Side-chain edits in a minibinder against a DUF3793 domain-containing protein

The target is a DUF3793 domain-containing protein from Eubacteriales.

Target sequence: MDSARERLERLLANHCAPVFCGQKTANLVAAPQELAPYLPEILMGSRICWVKLCGCRKYCHLLFYEKERMERYLAGEKHQDFLKAYGYEGGELSGKLQLLAERYERYQKRGGKFPHEIGLFLEYPLEDIEGFIVHQGRNALECGYWKVYGNVERAREVFRLYDGLRETLTAMVAAGFSLREGVAEAVWRMA

Starting minibinder sequence: MRRYGVSPEDVDLELLADFAPFAFASVLEEIDDFDDDDDDDLVELFERVLEEDEDLAEYWRRRR

This is the structural model for those sequences.
């Protein structure tokens, strides 16, 4: 029987390896609510922040993100135009994340439209977000960590990178290493 | 009996987000009294999404 901390670390290794290894702006995961108290301990000293997008009795939907990387990604001119079209004002990232969380929760409670802009926060290429919307999620050229409608070869390179990080991190945690130790190993192997 | 052998810890919210906006209604109609706090309902939703979207199903099988 794994401890709650070990269960949370396995969950993060399985779903959030790219963000923890510094290779993605964010990852989204459903975590059992009883595991959330272990997050401060696990994240101590890391660059990874988190925000709750939706809270239910059993599960929290958590967005783990690296602030500087996300700010740089969202700052692109076309990305700013896209966010502005979705009603995001200029200003701090915290305000944008608050609006996203409000819309995500409204959708989860079936009181609103899906916040497609979440794809930008997850570092999906804008072309693929737009293609996803236009094609209503069908006829993707490639399917992996996101549905691809544009540059398939670049997407495959990213998917291979993310797969390698996940494989290293999950193997390390399964062998009894901490998430932090697994991240250090995965990052070292990239260098 | 789950077709894909999904456990609650296998559920991938990012994969659901890639599918959910366009097929959620048809899947949810087949799950009476859906409760996203219920492990069985969440797993059932995820497996039904995999049944509805072969591209996602193929990706998920490769990833396992």
């Amino acid at each position: 029987m794994d401890s709650a901390r070990e269960r949370l670390e396995r969950l993060l290794a399985n779903h959030c390896a790219p963000v923890f290894c510094g290779q993605k702006t964010a990852n989204l995961v459903a975590a059992p609510q009883e595991l959330a108290p272990y997050l401060p301990e696990i994240l101590m000293g890391s660059r990874i922040c988190w925000v709750k997008l939706c809270g239910c009795r059993k599960y929290c939907h958590l967005l783990f993100y690296e602030k500087e990387r996300m700010e740089r990604y969202l700052a692109g001119e076309k990305h700013q135009d896209f966010l502005k079209a979705y009603g995001y004002e200029g200003g701090e990232l915290s305000g944008k994340l608050q609006l996203l969380a409000e819309r995500y929760e409204r959708y989860q409670k079936r009181g609103g439209k899906f916040p497609h802009e979440i794809g930008l926060f997850l570092e999906y290429p804008l072309e693929d977000i737009e293609g996803f919307i236009v094609h209503q999620g069908r006829n993707a050229l490639e399917c992996g960590y996101w549905k691809v409608y544009g540059n398939v070869e670049r997407a495959r390179e990213v998917f291979r990178l993310y797969d390698g990080l996940r494989e290293t991190l999950t193997a390390m945690v399964a062998a009894g290493f901490s998430l932090r130790e697994g991240v250090a190993e995965a990052v070292w192997r990239m260098a | 009996m789950r077709r894909y052998g999904v456990s609650p810890e296998d559920v991938d919210l990012e994969l659901l987000a890639d599918f959910a906006p366009f097929a959620f209604a048809s899947v949810l109609e087949e799950i009476d009294d859906f409760d996203d706090d219920d492990d069985d309902d969440l797993v059932e939703l995820f497996e039904r999404v995999l049944e509805e979207d072969e591209d996602l199903a193929e990706y998920w099988r490769r990833r396992r």

All structures and binding outcomes described here are computed predictions, and none has been measured.

Trial 1 makes the binder edits F19L+Y59W. F19 grazes target F132, and binder Y59, in helix 4, rests on target C143 and G144. The pair is expected to leave the strength of the complex about unchanged, so the starting design remains the parent sequence. The variant cannot be placed reliably, leaving its contacts unknown.

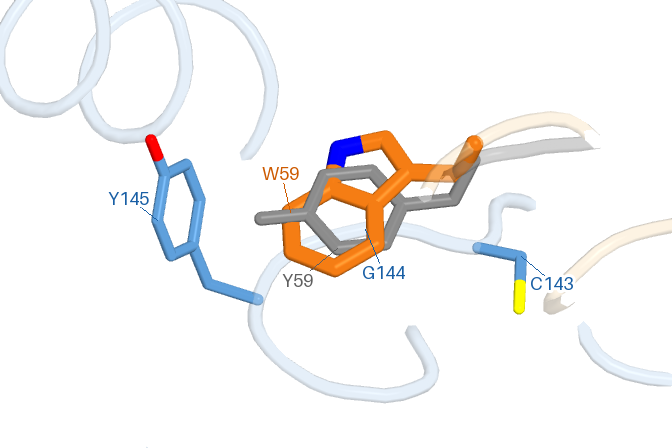
Y59W beside target C143, G144 and Y145, with the old side chain gray, the new one orange and target residues blue. Each close-up shows one of several predicted models, with close polar atoms joined by dashes; the text counts only contacts that most of the models share.

Trial 2 tests D18Y in helix 1, where the aspartate only brushes target Y124, F132 and Y145 to K147. Introduced into the parent sequence, D18Y produces no net change in predicted binding and is not kept. The ring meets target G119 and Y124, but binder A17 and L56 lose packing on target F114 and C143, respectively, which may cancel the benefit.

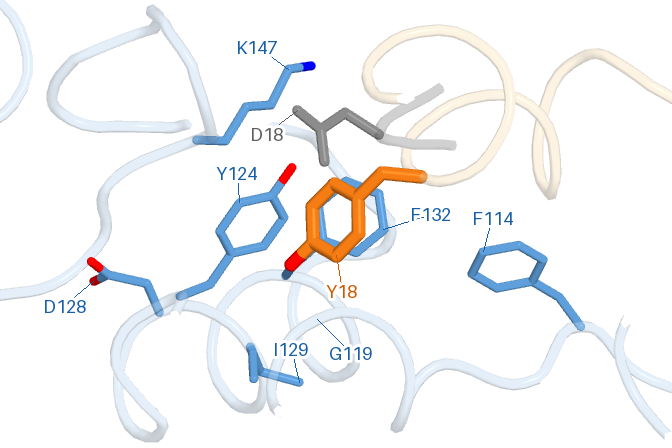
D18Y with target F114, G119, Y124 and F132.

Trial 3 combines D18I+F34Y, changing the same aspartate and a loop phenylalanine that skims target R110. Modelled binding comes out about equal to that of the parent sequence, which stays. I18 lies against target Y124 and F132, while Y34 remains marginal. This added hydrophobic contact appears insufficient to help.

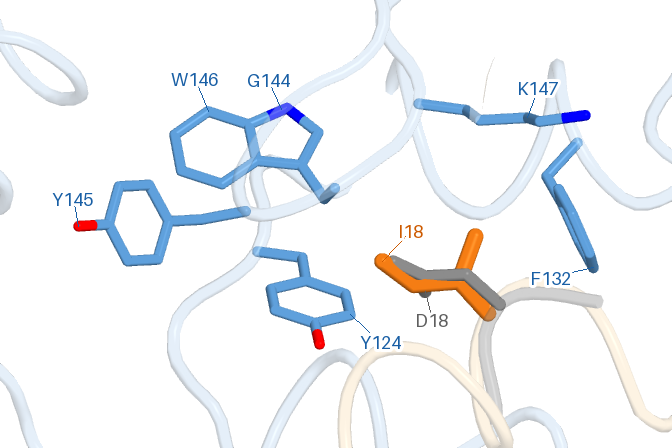
D18I with target Y124, F132 and W146.

Trial 4 introduces E9T+A20W at two loop positions. E9 forms a salt bridge with target R7 and a backbone hydrogen bond to H15, and the A20 backbone bonds to target Y107. The complex is expected to be about as stable as before, and the edits are dropped. T9 keeps only glancing contacts, a loss that W20 may offset by packing against target Y107.

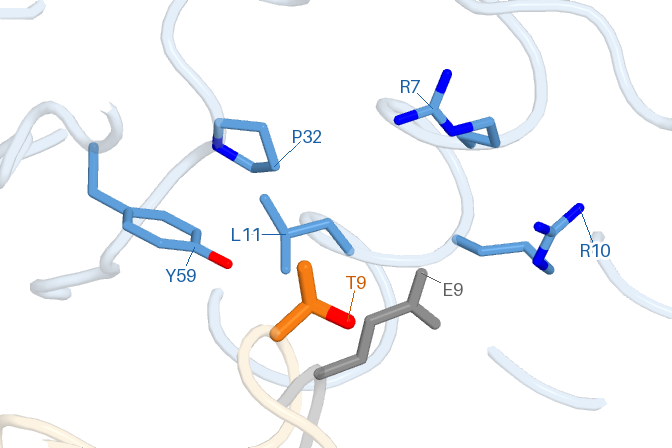
E9T with target R7, R10 and L11.

Trial 5 tests E14D+F24Y. In helix 1, E14 pairs with target K24, hydrogen-bonds to N27 and the L28 backbone, and touches L122; in helix 2, F24 rests on target Y107. The edits produce no net change in computed binding and are not retained. The shorter D14 loses the polar contacts and touches target V29, while Y24 stays on Y107. The contacts do not explain why this loss is tolerated.

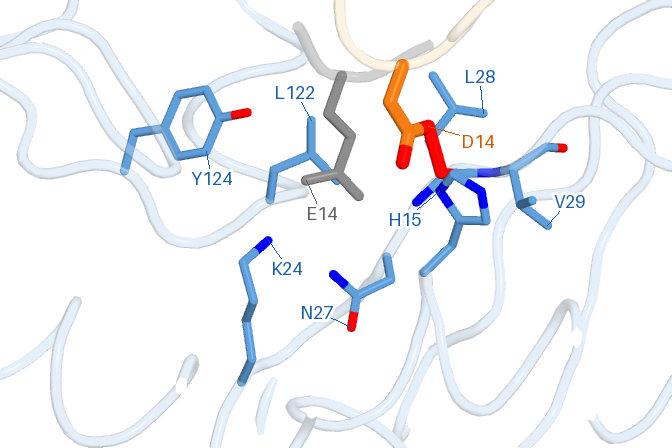
E14D with target K24, N27, L28 and V29.

Trial 6 makes D18E+E29D, lengthening the loosely engaged D18 and shortening a helix 2 residue with no lasting target contact. Predicted binding comes out level with the parent sequence, which is kept. E18 reaches target F132 and W146, and D29 stays unengaged. A carboxylate probably gains little from these aromatic neighbors.

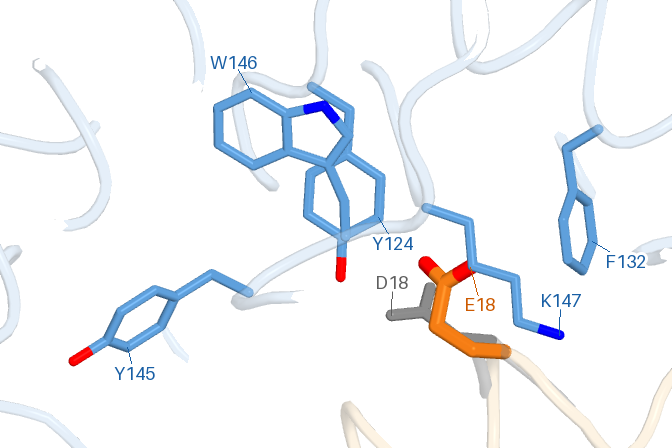
D18E with target Y124, F132 and W146.

Trial 7 introduces L56Y in helix 4, where the leucine lies on target C143 and K147. The edit is expected to leave the complex essentially unchanged and is set aside. Y56 touches the same residues, suggesting room for either an aliphatic or an aromatic group, although binder Y59 loses its packing on target C143.

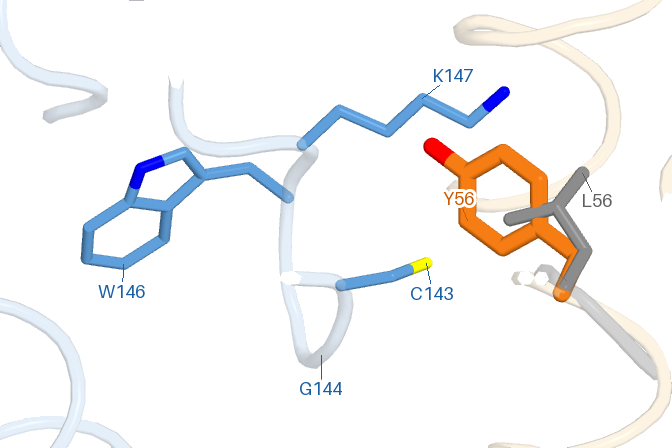
L56Y with target C143 and K147.

Trial 8 tests L28E, replacing a helix 2 leucine that leans on target R110. In the parent sequence, L28E produces a loss in predicted binding and is rejected. No dependable pose emerges. The leucine may supply nonpolar packing that glutamate cannot replace, even near a positive charge.

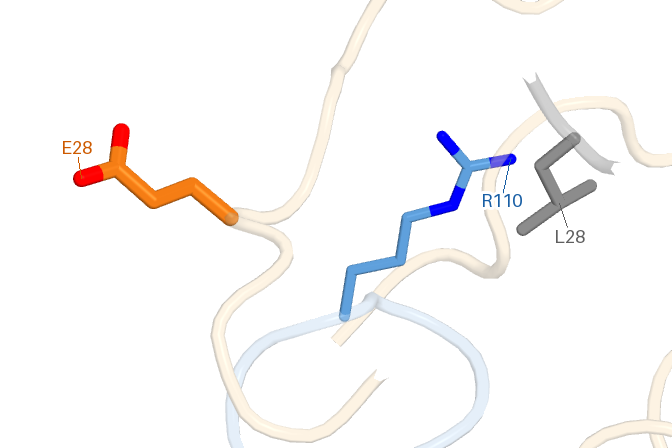
L28E laid onto the parent pose, beside target R110.

Trial 9 combines L13W+F19V in helix 1. L13 contacts the target strand residues L28, V29, A30 and H61, while F19 grazes target F132. Modelled binding comes out stronger, and the variant becomes the parent sequence. W13 sits against target A30, H61 and Q108 and hydrogen-bonds to H61 and Y104, while V19 meets target K147. An indole offers both a broad surface and a hydrogen-bond donor, which plausibly suits this partly polar site, but neither edit is tested alone.

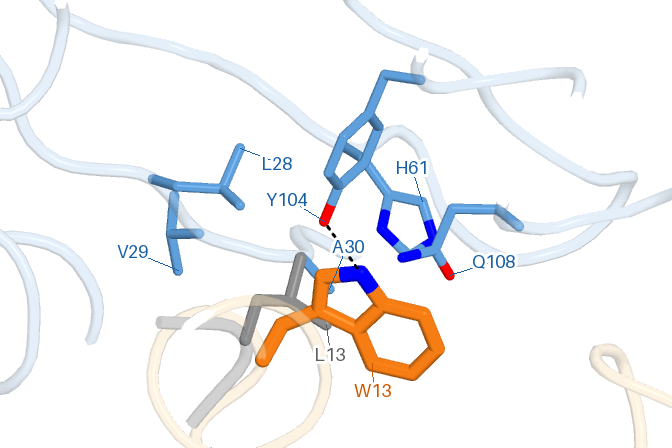
L13W with target A30, H61, Y104 and Q108.

Trial 10 makes D53L in a loop, where the aspartate forms a salt bridge with target K147. The edit is expected to weaken the complex greatly and is discarded. The variant's placement is uncertain, but leucine cannot pair with lysine, so the missing salt bridge is a likely cause.

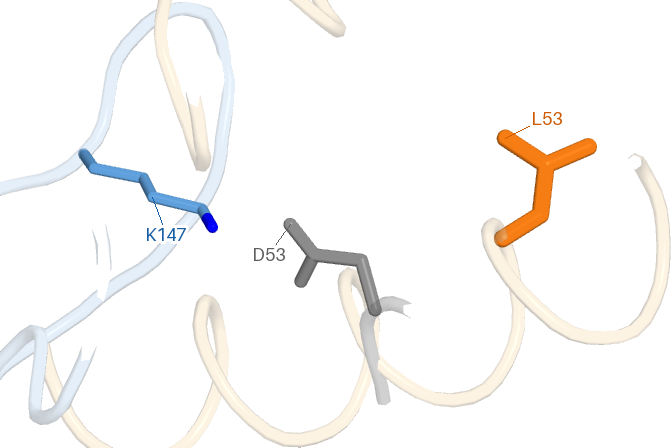
D53L laid onto the parent pose, beside target K147.

Trial 11 introduces W13S+P21W. W13 engages target A30, H61, Y104 and Q108, and P21, in helix 2, lies on target F114 and F132. The pair produces no net change in predicted binding and is not carried forward. S13 touches target L28, V29 and A30 without the former hydrogen bonds, while W21 adds target H116. Extra surface at position 21 may compensate for the smaller residue, or W13 may be dispensable.

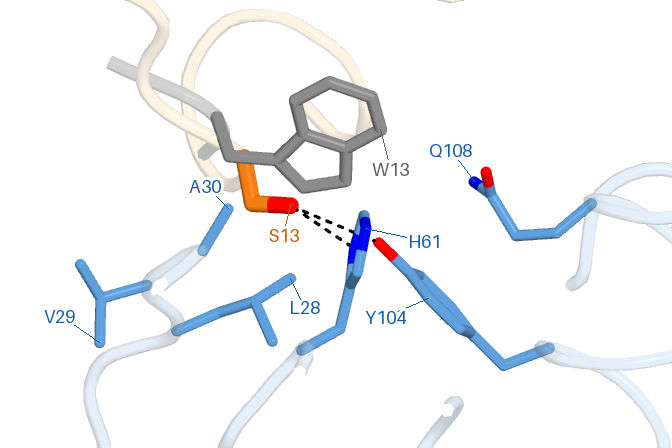
W13S with target L28, V29, A30, H61 and Y104.

Trial 12 tests A25Q at a helix 2 position with no persistent target contact. With A25Q, computed binding comes out stronger, and the edit joins the parent sequence. Q25 lies against target Y107 and hydrogen-bonds to the backbone of G112. The longer polar side chain probably helps by extending the interface without displacing existing contacts.

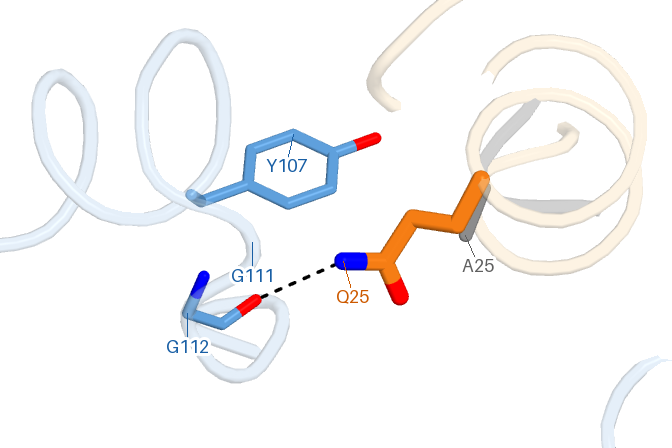
A25Q with target Y107, G111 and G112.

Trial 13 makes D39R in helix 3. In the current parent sequence, D39 forms a salt bridge with target K58 and a hydrogen bond to target Y59. The edit is expected to weaken the complex severely and is rejected. Although no reliable pose is available, the charge reversal would plausibly turn attraction to K58 into repulsion.

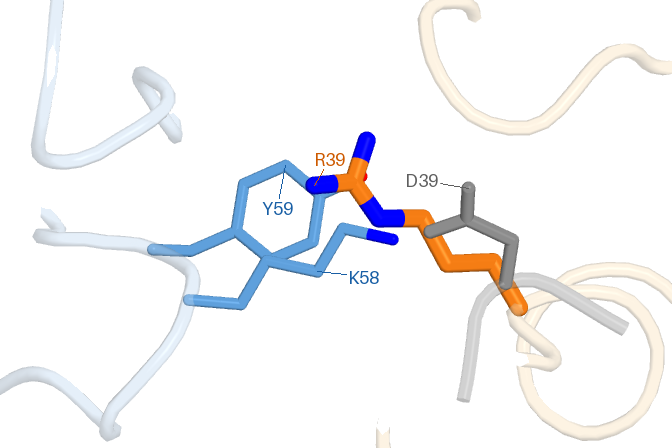
D39R laid onto the parent pose, beside target K58 and Y59.

Trial 14 combines L28Y+R63W. Binder L28 now only brushes target Q108, and R63, in helix 4, sits near the likewise positive target R166. Together the edits produce a large loss in predicted binding and are dropped. Y28 skims target Q108 and K109, W63 rests on target R166, and a backbone hydrogen bond to target Y107 shifts from binder A17 to P21. These changes do not clearly explain the loss, and either edit could be responsible.

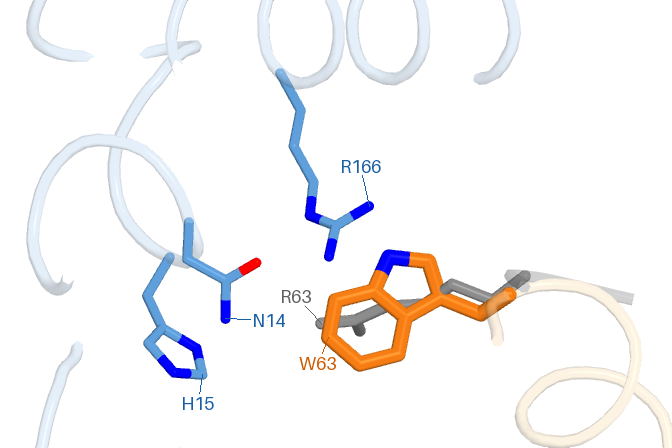
R63W with target N14, H15 and R166.

Trial 15 introduces D12S+E14T. Loop residue D12 lies against target H15, and E14 engages target K24, N27, L28 and L122. Modelled binding comes out weaker than for the parent sequence, which stands. S12 hardly reaches H15, and T14 has no stable partner. Since the E14D variant gives up similar contacts without a penalty, the cause may be the removal of negative charge or the change at position 12.

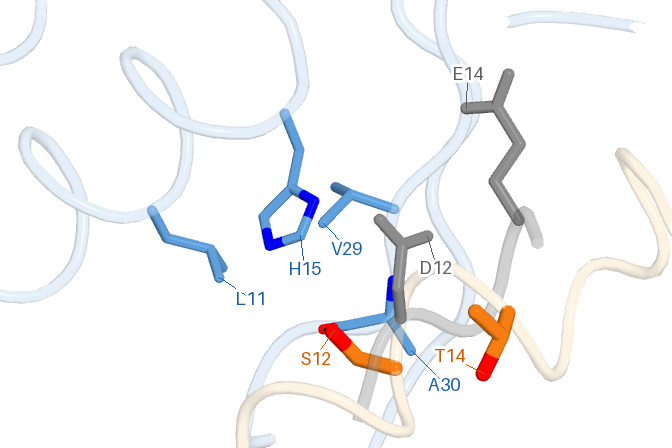
D12S+E14T with target L11, H15, V29 and A30, the parent binder laid onto the variant's pose.

Trial 16 tests R63D, reversing the charge of the arginine near target R166. The edit is expected to weaken the complex and is not kept. D63 forms a salt bridge with R166 but also approaches target D163. Repulsion from that aspartate may outweigh the new pairing.

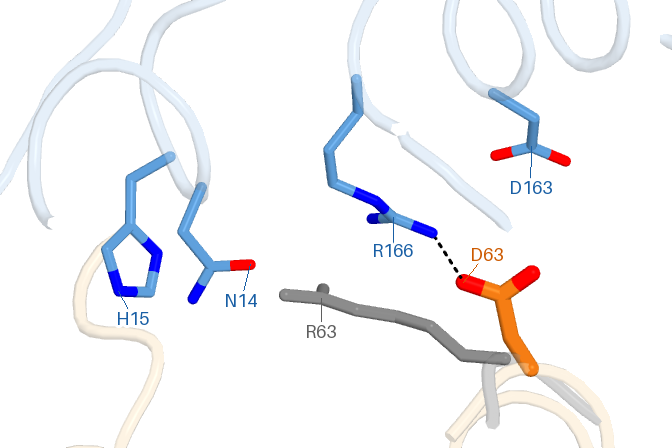
R63D with target D163 and R166.

Trial 17 combines D18Y+D37L. D18 now contacts target I118 and L122. Loop residue D37 lies along target C56 to K58, bonding to their backbone at R57 and K58 and forming a salt bridge with R57. The pair produces a large gain in predicted binding and is adopted. Y18 nestles among target F114, I118, G119, L122, Y124 and W146, and binder W13 adds packing on target L28 and V29, while L37 makes only light contact. Replacing a charge with a ring in this hydrophobic pocket is a plausible reason. However, D18Y alone is neutral in trial 2, so the gain apparently involves D37L, the intervening edits, or both.

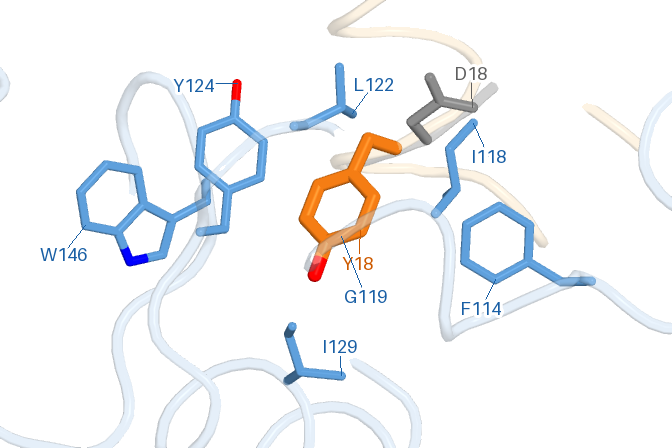
D18Y with target F114, I118, G119, L122, Y124 and W146.

The best design overall carries L13W+D18Y+F19V+A25Q+D37L. It is predicted to bind far more strongly than the starting design, with a confidently modelled interface.

Final sequence: MRRYGVSPEDVDWELLAYVAPFAFQSVLEEIDDFDDLDDDDLVELFERVLEEDEDLAEYWRRRR

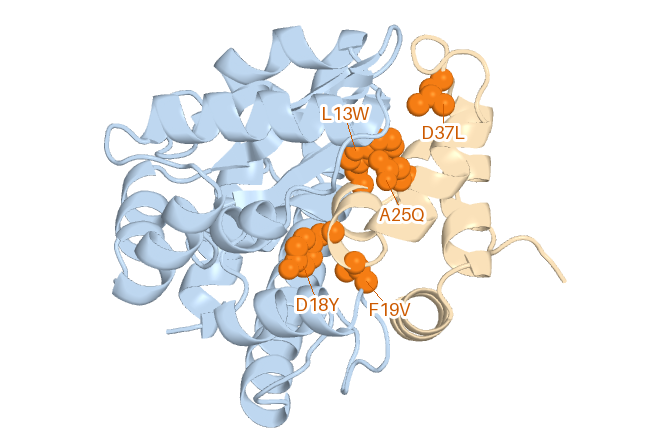
The final complex, with the target pale blue, the binder pale orange and side chains that differ from the start as orange spheres.

The predictions favor a binder that presents aromatic groups from helix 1: tryptophan at 13 between the target's strands and its Y104 and Q108, and tyrosine at 18 in the pocket around target L122 and Y124. These gains come together with V19 and L37, respectively, so each is supported as a pair. In helix 2, P21, F22 and F24 cover the target's aromatic Y107, F114 and F132, and glutamine at 25 helps as a single edit, probably by reaching target Y107 and the G112 backbone.

Around this core, the predictions favor acidic residues at binder positions 39 and 53, facing target K58 and Y59 and target K147, respectively, and less certainly at 12 and 14. They disfavor arginine at 39, leucine at 53, glutamate at 28, aspartate at 63, and the pairs D12S+E14T and L28Y+R63W. A new salt bridge or extra packing does not by itself ensure a predicted gain, so each edit is best weighed against neighboring charges and the contacts it displaces.